# Stepwise edits to a nanobody against a DUF2934 domain-containing protein

The target was a DUF2934 domain-containing protein from Chromatiaceae.

Target sequence: MTAETFTVTSPNAEERHSMIAVAAYFLAEQRGFLPGEAERDWELAEHQIECMLERLRQAGKPTEGLSATDIRNALRLLSD

Starting nanobody, numbered sequentially along the chain: EVQLQASGGGLVQPGGSLRLSCAASGIIFELVRMSWYRQAPGKQREVVATILGPSYTEYQDSVEGRFTISRDMAKNTVYLQMNSLKPEDTAVYFCNAVERARDWNSYWGQGTQVTVSS

This is the structural model for those sequences.
């Protein structure tokens, strides 16, 4: 019996933007919304979301249907 | 600057429904978080529902399953559909928005009264 083929779909650009925006908000919240850092919050969020998505792909887990809690958890695992 | 105008409150019987609206206007870059808060007499203002981006939602336990937050991205409007209303939901409801621009900015609307009584 052949194993079922699992196709992992990547988020489209709109979905990716939305995840990044959520992550950027959470990072800004953790910093206490210090002024002048919104661009850096966004840039870090982009990196963290790409890392989260890659970990899911490597684990064979879906990348759609993620919740805000899933994003918060990913940020905690990746925090420096 | 972003201005928020909340509306849709009123008097309703227990078990009834209301839909609150909060329209954002002014110079808007990106509203990343929109939320509904409520404040009952003698109590602290508490968050009821939050929407991050177009569809990432979070709810207070006491309203989950009864209230639904949503937004119309084109109209810069957030909604709170309130079903199965209880007297405990009686409060002034406020909308809040967090914008990402050069800085993170937060804005509040004026409240709209919701009264649930028989």

All structures and binding outcomes described here were computed, and none was measured.

Step 1. D103N, in CDR3, was expected to give a weaker binder than the starting design, which remained the incumbent. Like the aspartate, the asparagine hydrogen-bonded to the backbone of target loop residue G36, and it also lay against target P35. The edit removed a negative charge, but the contacts did not explain the decline.

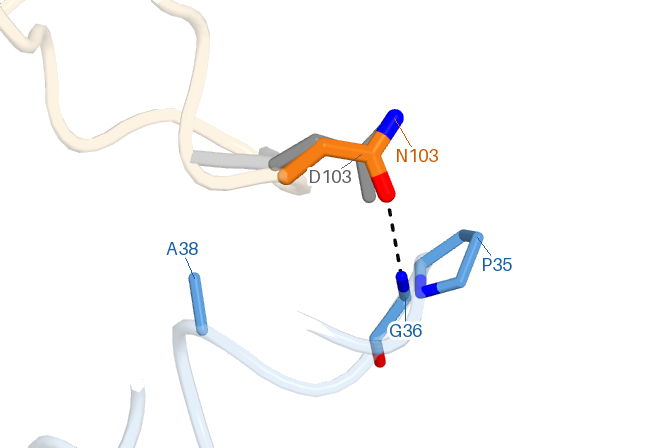
D103N near target P35, G36 and A38, with the old side chain gray, the new one orange and target residues blue. In every panel, a dashed line is a polar contact in that particular model; the text follows the consensus of the predictions, so the two can differ.

Step 2. With Y56L+R102S, the expectation was a weaker binder, and the pair was dropped. In CDR2, Y56 had covered target S18, V22, S67, A68 and I71, whereas leucine reached only V22, S67 and A68. In CDR3, R102 had grazed target G36 and A38, and serine made no lasting contact. Binder E58 also left target A68. Either edit could have been responsible.

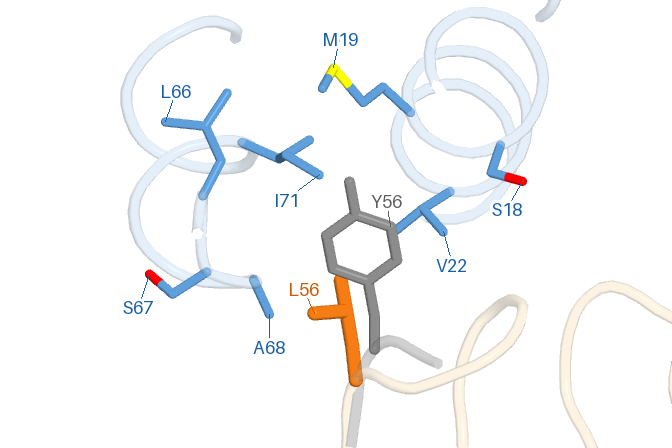
Y56L with target S18, V22, S67, A68 and I71.

Step 3. L52Y+P54S+D103N was expected to be a stronger binder and became the incumbent. In CDR2, L52 had rested on target V22, Y25 and F26. Tyrosine covered target A21, V22 and Y25, hydrogen-bonded to R72, and bonded to S18 through its backbone. P54 had only leaned on target S18, while serine formed a backbone hydrogen bond to it and a further bond to target E14. Unlike proline, serine has a backbone NH to donate.

N103 kept the bond to target G36. Elsewhere, binder S55 bonded to target S18, binder R102 bonded to target A38, and binder V32 moved from target A21 to W42, although binder R33 lost its hydrogen bond to target Y25. Since D103N alone had been unfavorable, the CDR2 pair was the likelier source of the gain.

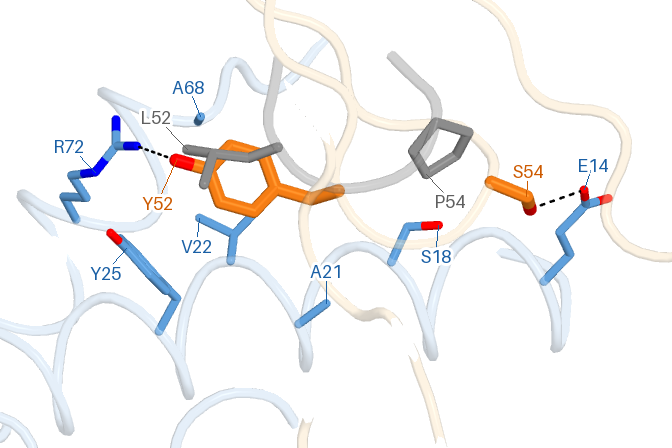
L52Y and P54S with target E14, S18, A21, V22, Y25 and R72.

Step 4. R33S+Y52N+R100H was expected to be a much weaker binder and was discarded. No reliable binding arrangement emerged. In the incumbent, R33 of CDR1 and Y52 both lay against target Y25, and R100 of CDR3 lay against target W42. Shortening all three plausibly removed too much of the surface covering these rings.

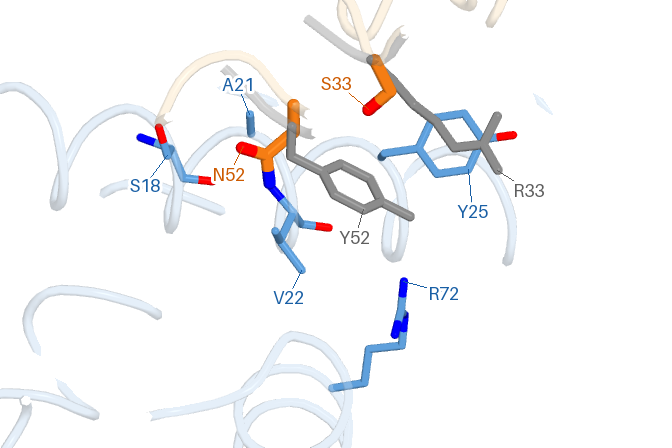
Y52N and R33S, overlaid on the incumbent's pose, with target S18, A21, V22, Y25 and R72.

Step 5. Y52D+R102I also gave what was expected to be a far weaker binder, with no dependable placement on the target, and was not kept. Aspartate put a charge where the tyrosine ring had covered target A21, V22 and Y25, a probable penalty. R102 had bonded to target A38 backbone to backbone, so the effect of replacing its side chain was less clear.

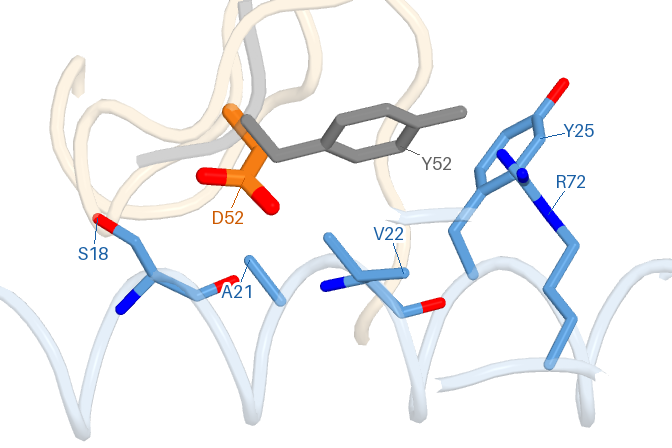
Y52D, overlaid on the incumbent's pose, with target S18, A21, V22, Y25 and R72.

Step 6. L31I, in CDR1, was expected to yield a stronger binder and was carried forward. Neither leucine nor isoleucine touched the target consistently, so contacts offered no explanation. The β-branched side chain may have influenced the shape of the loop.

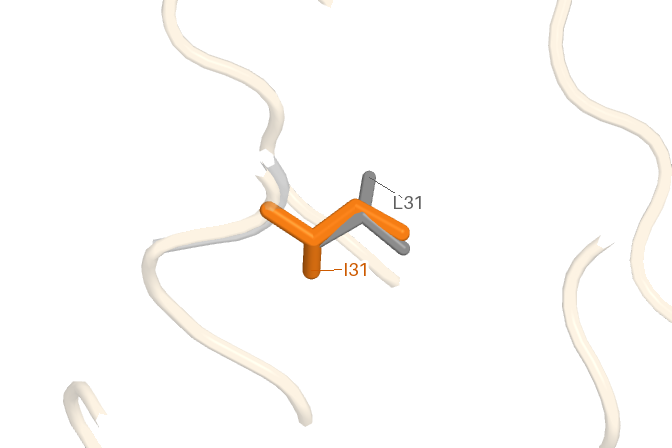
L31I, with no target residue close enough to be drawn.

Step 7. After G53S, in CDR2, a much weaker binder was expected, and glycine was retained. G53 had skimmed target helix residues H17, S18 and A21, and serine skimmed only the last two. Binder S54 and S55 each lost a hydrogen bond to target S18, and binder Y52 came off target Y25, which binder W104 now touched. Even a small side chain apparently disturbed the loop's close fit to the helix.

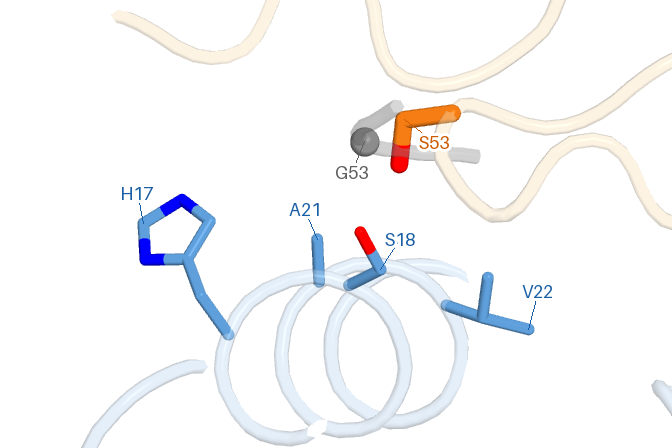
G53S with target H17, S18, A21 and V22.

Step 8. The CDR3 pair N103L+W104I was expected to be a weaker binder and was set aside. W104 had nestled among target A24, A28, F33, A38 and D41, hydrogen-bonding to D41. Isoleucine, which lacks the indole NH, reached only F33. L103 gave up the bond to target G36 and covered the three alanines instead, while binder R102 lost its bond to target A38. Nonpolar contact seemingly did not compensate for the lost hydrogen bonds.

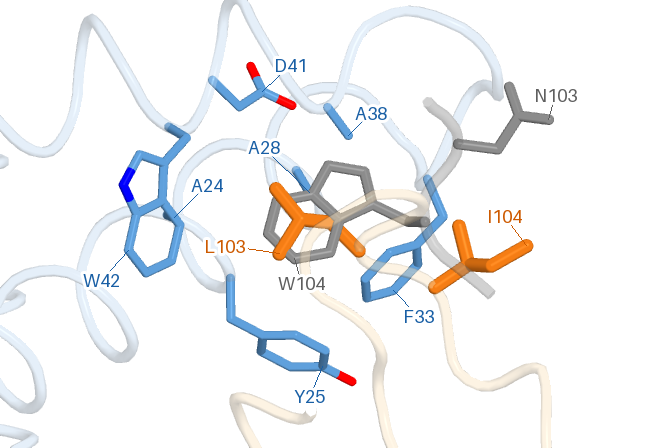
W104I and N103L with target A24, A28, F33, A38 and D41.

Step 9. R33Y was expected to make a far weaker binder, so the incumbent stood. Arginine had lain against target Y25. Tyrosine touched both A21 and Y25 and hydrogen-bonded to the target backbone there, but binder V98 left Y25 and binder R102 lost its bond to target A38. The rigid ring may have won its local contacts by displacing CDR3.

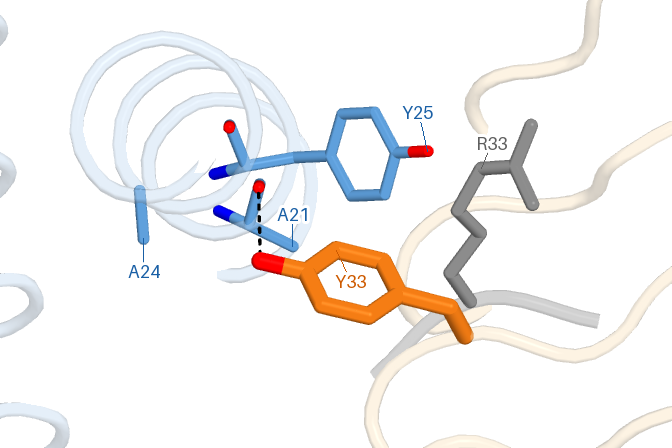
R33Y with target A21, A24 and Y25.

Step 10. For Y52H+R100Y+R102I, the expected result was a much weaker binder, and the edits were dropped. The variant could not be positioned with confidence. Histidine offered a smaller, more polar ring to target A21, V22 and Y25, while the arginines beside target W42 and G36 were both replaced. The three effects could not be separated.

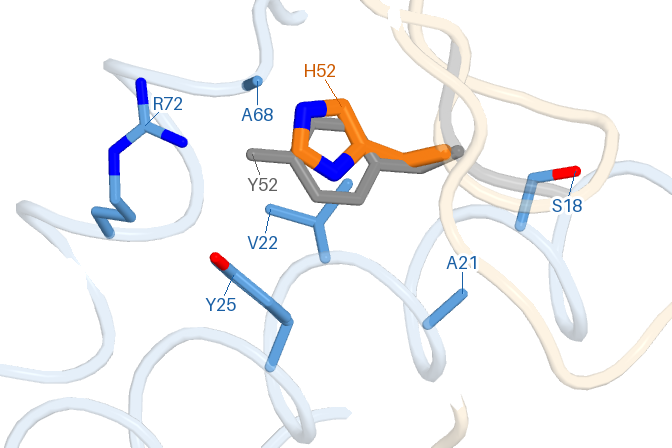
Y52H, overlaid on the incumbent's pose, with target A21, V22 and Y25.

Step 11. S54P+R100G+R102N was expected to be a far weaker binder and was not adopted. Its placement was again uncertain. Proline removed the backbone NH at a position that had bonded to target S18, and glycine removed the side chain covering target W42. Both were plausible liabilities, while the role of asparagine near target G36 and A38 was unresolved.

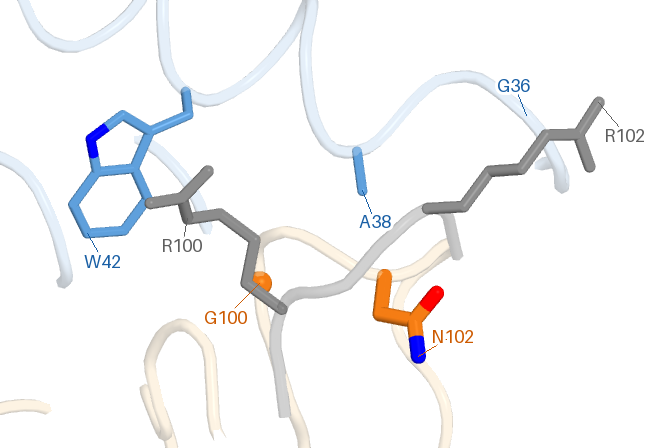
R102N and R100G with target G36, A38 and W42.

Step 12. A weaker binder was expected from Y52W+S54H+S55N, all in CDR2, and the incumbent was unchanged. Tryptophan covered target A21, V22 and Y25 as tyrosine had, adding a backbone bond to S18. Histidine preserved serine's contacts with target E14 and S18, and binder Y56 gained a bond to the backbone of target L66. However, N55 only brushed target E14 and S18, where S55 had made two hydrogen bonds to S18. This was the most visible loss, though its effect was not isolated.

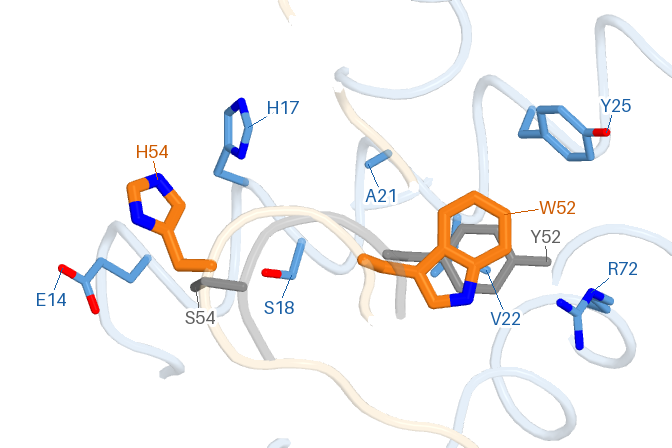
Y52W and S54H with target E14, S18, A21, V22 and Y25.

Step 13. S54G+Y56S was expected to produce a much weaker binder and was discarded. Glycine lost the contact with target E14 and the backbone bond to S18. Y56 had spanned target S18, M19, V22, S67 and I71, whereas serine scarcely reached L66. New contacts at target H17, P35 and A68 apparently could not offset uncovering this partly hydrophobic patch.

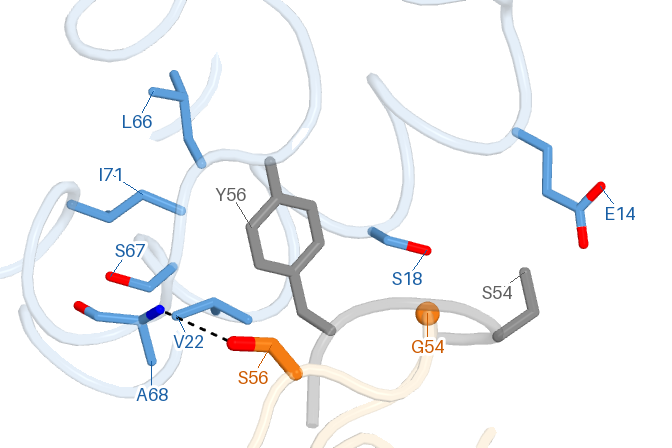
Y56S and S54G with target E14, S18, V22, L66, S67 and I71.

Step 14. S54K+R100Y was expected to be a weaker binder and was not kept. Lysine formed a salt bridge with target E14 and retained the backbone bond to S18. Tyrosine touched target A38 as well as W42, which arginine had covered. Yet binder S55 lost a bond to target S18, and binder R102 lost its bond to target A38. These losses may have outweighed the salt bridge, since exposed ion pairs often contribute little.

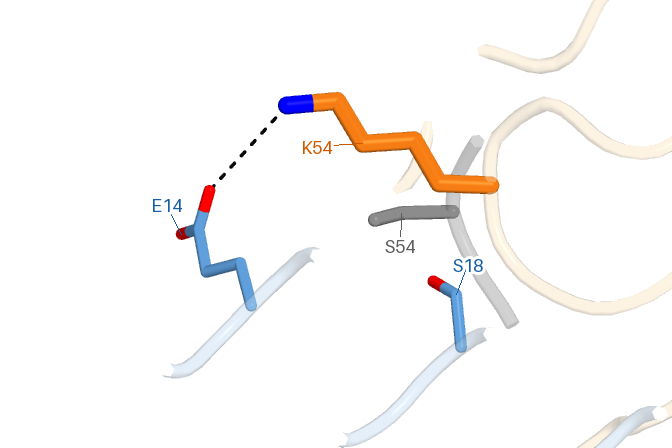
S54K with target E14 and S18.

Step 15. With E30Q+G53Q+N103K, a far weaker binder was expected, and the incumbent remained. In CDR1, residue 30 exchanged its hydrogen bond to target H17 for contact with target W42. Q53 pressed on target A21, which glycine had only skimmed, and K103 lost the bond to target G36. As in step 7, a side chain at 53 coincided with binder S54 losing its bond to target S18, suggesting crowding, although the other edits may have contributed.

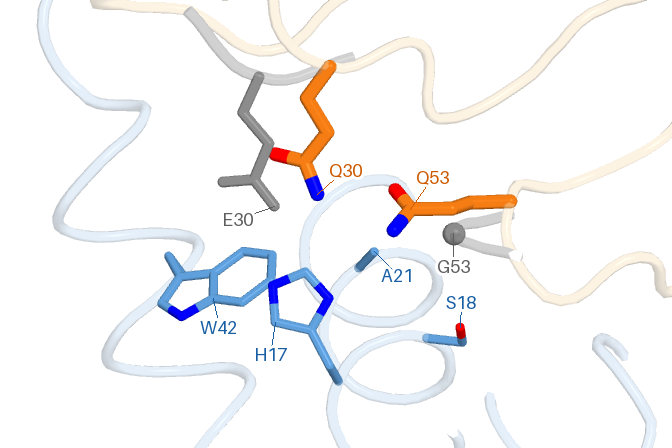
G53Q and E30Q with target H17, S18, A21 and W42.

Step 16. Y52E+S54K+R100F was expected to be a much weaker binder and was dropped. No trustworthy complex was obtained. Lysine at 54 and an aromatic at 100 had allowed a defined complex in step 14, so suspicion fell on glutamate, which placed a charge against the largely nonpolar surface of target A21, V22 and Y25.

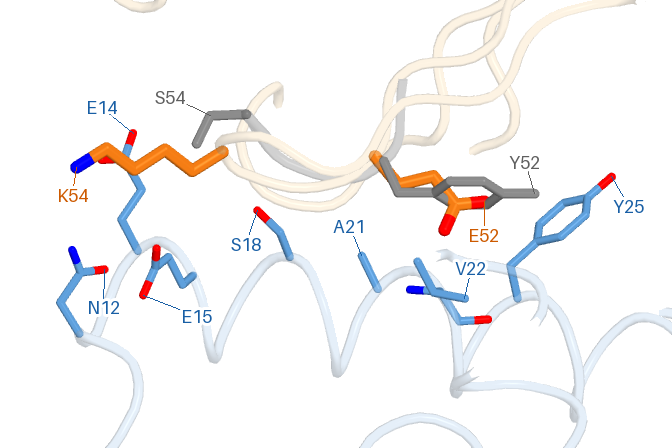
Y52E and S54K, overlaid on the incumbent's pose, with target E14, S18, A21, V22 and Y25.

Step 17. R100F alone was expected to give a weaker binder, and arginine stayed. Phenylalanine extended the contact from target W42 to A38 and E39, but binder S55 and R102 lost bonds to target S18 and A38, respectively. The same losses had accompanied tyrosine in step 14, suggesting that a ring here shifted the fit. Arginine's charge may also have better suited the target's indole and nearby acidic residues.

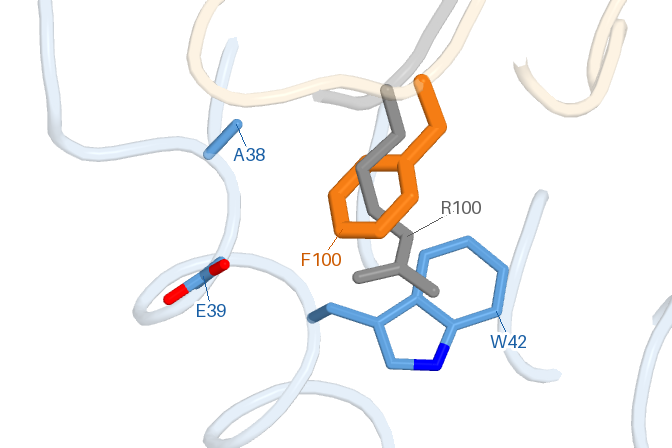
R100F with target A38, E39 and W42.

Step 18. Y56L+A101Y was expected to be a stronger binder and became the incumbent. Leucine kept tyrosine's contacts with target S18, M19 and V22 and exchanged S67 and I71 for A68, which binder E58 left. In CDR3, A101 had grazed target A38, and Y101 made no persistent contact. Binder Y52 regained its backbone bond to target S18, and binder R102 added one to the backbone of target E37. Y56L had fared differently in step 2, with another partner edit and background, so neither edit could be credited alone.

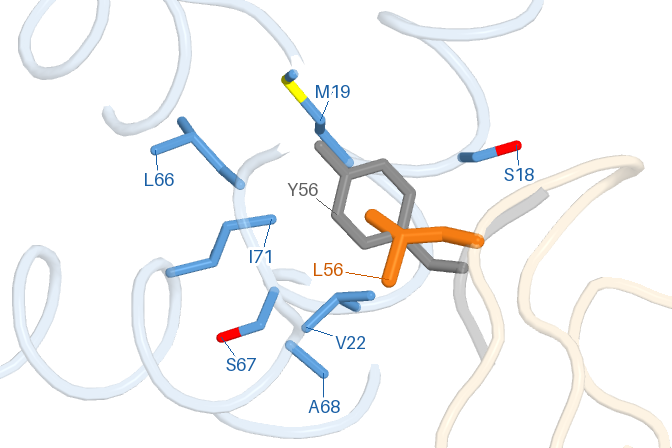
Y56L with target S18, M19, V22, S67, A68 and I71.

Step 19. E30H+W104S was expected to be a far weaker binder and was discarded. The variant had no well-defined position on the target. Histidine replaced the glutamate bonded to target H17, and serine could hardly fill tryptophan's site among target A24, A28, F33, A38 and D41. Loss of the indole was the likelier cause, consistent with step 8, though it was not tested alone.

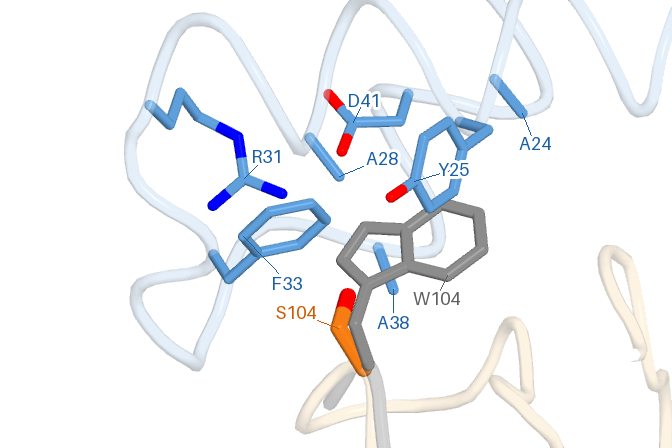
W104S with target A24, A28, F33, A38 and D41.

The best design was the incumbent from step 18, carrying L31I+L52Y+P54S+Y56L+A101Y+D103N. It was expected to be a much stronger binder than the starting nanobody, and its interface was predicted with confidence.

Final sequence: EVQLQASGGGLVQPGGSLRLSCAASGIIFEIVRMSWYRQAPGKQREVVATIYGSSLTEYQDSVEGRFTISRDMAKNTVYLQMNSLKPEDTAVYFCNAVERYRNWNSYWGQGTQVTVSS

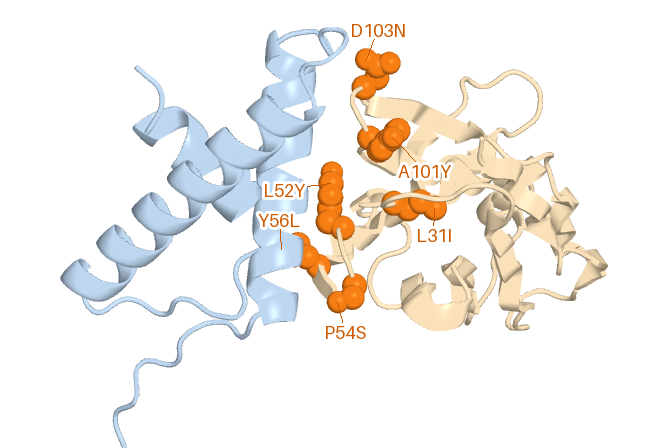
The whole final complex, with the target pale blue, the binder pale orange and side chains that differ from the start as orange spheres.

The predictions favored a CDR2 fitted closely to the target helix bearing S18. This meant a large aromatic, preferably tyrosine, at binder position 52 over target A21, V22 and Y25, glycine at 53, serines at 54 and 55 bonding to target S18, and a sizeable hydrophobic side chain at 56 over target M19 and V22. In CDR3, they favored tryptophan at 104 between target F33 and D41, arginine at 100 on target W42, and hydrogen bonds from 102 and 103 to the target backbone at G36 to A38. Binder E30 bonded to target H17, binder R33 and V98 covered target Y25, and binder E58 paired with target R72. Isoleucine was preferred at binder position 31 without a direct contact.

The predictions disfavored side chains at binder position 53, tyrosine at 33 and aromatic rings at 100. Small polar or acidic residues at 52, serine at 56 and smaller residues at 104 also fared poorly, though only in combination with other edits. Added contacts generally did not help when hydrogen bonds to target S18 or A38 were lost with them.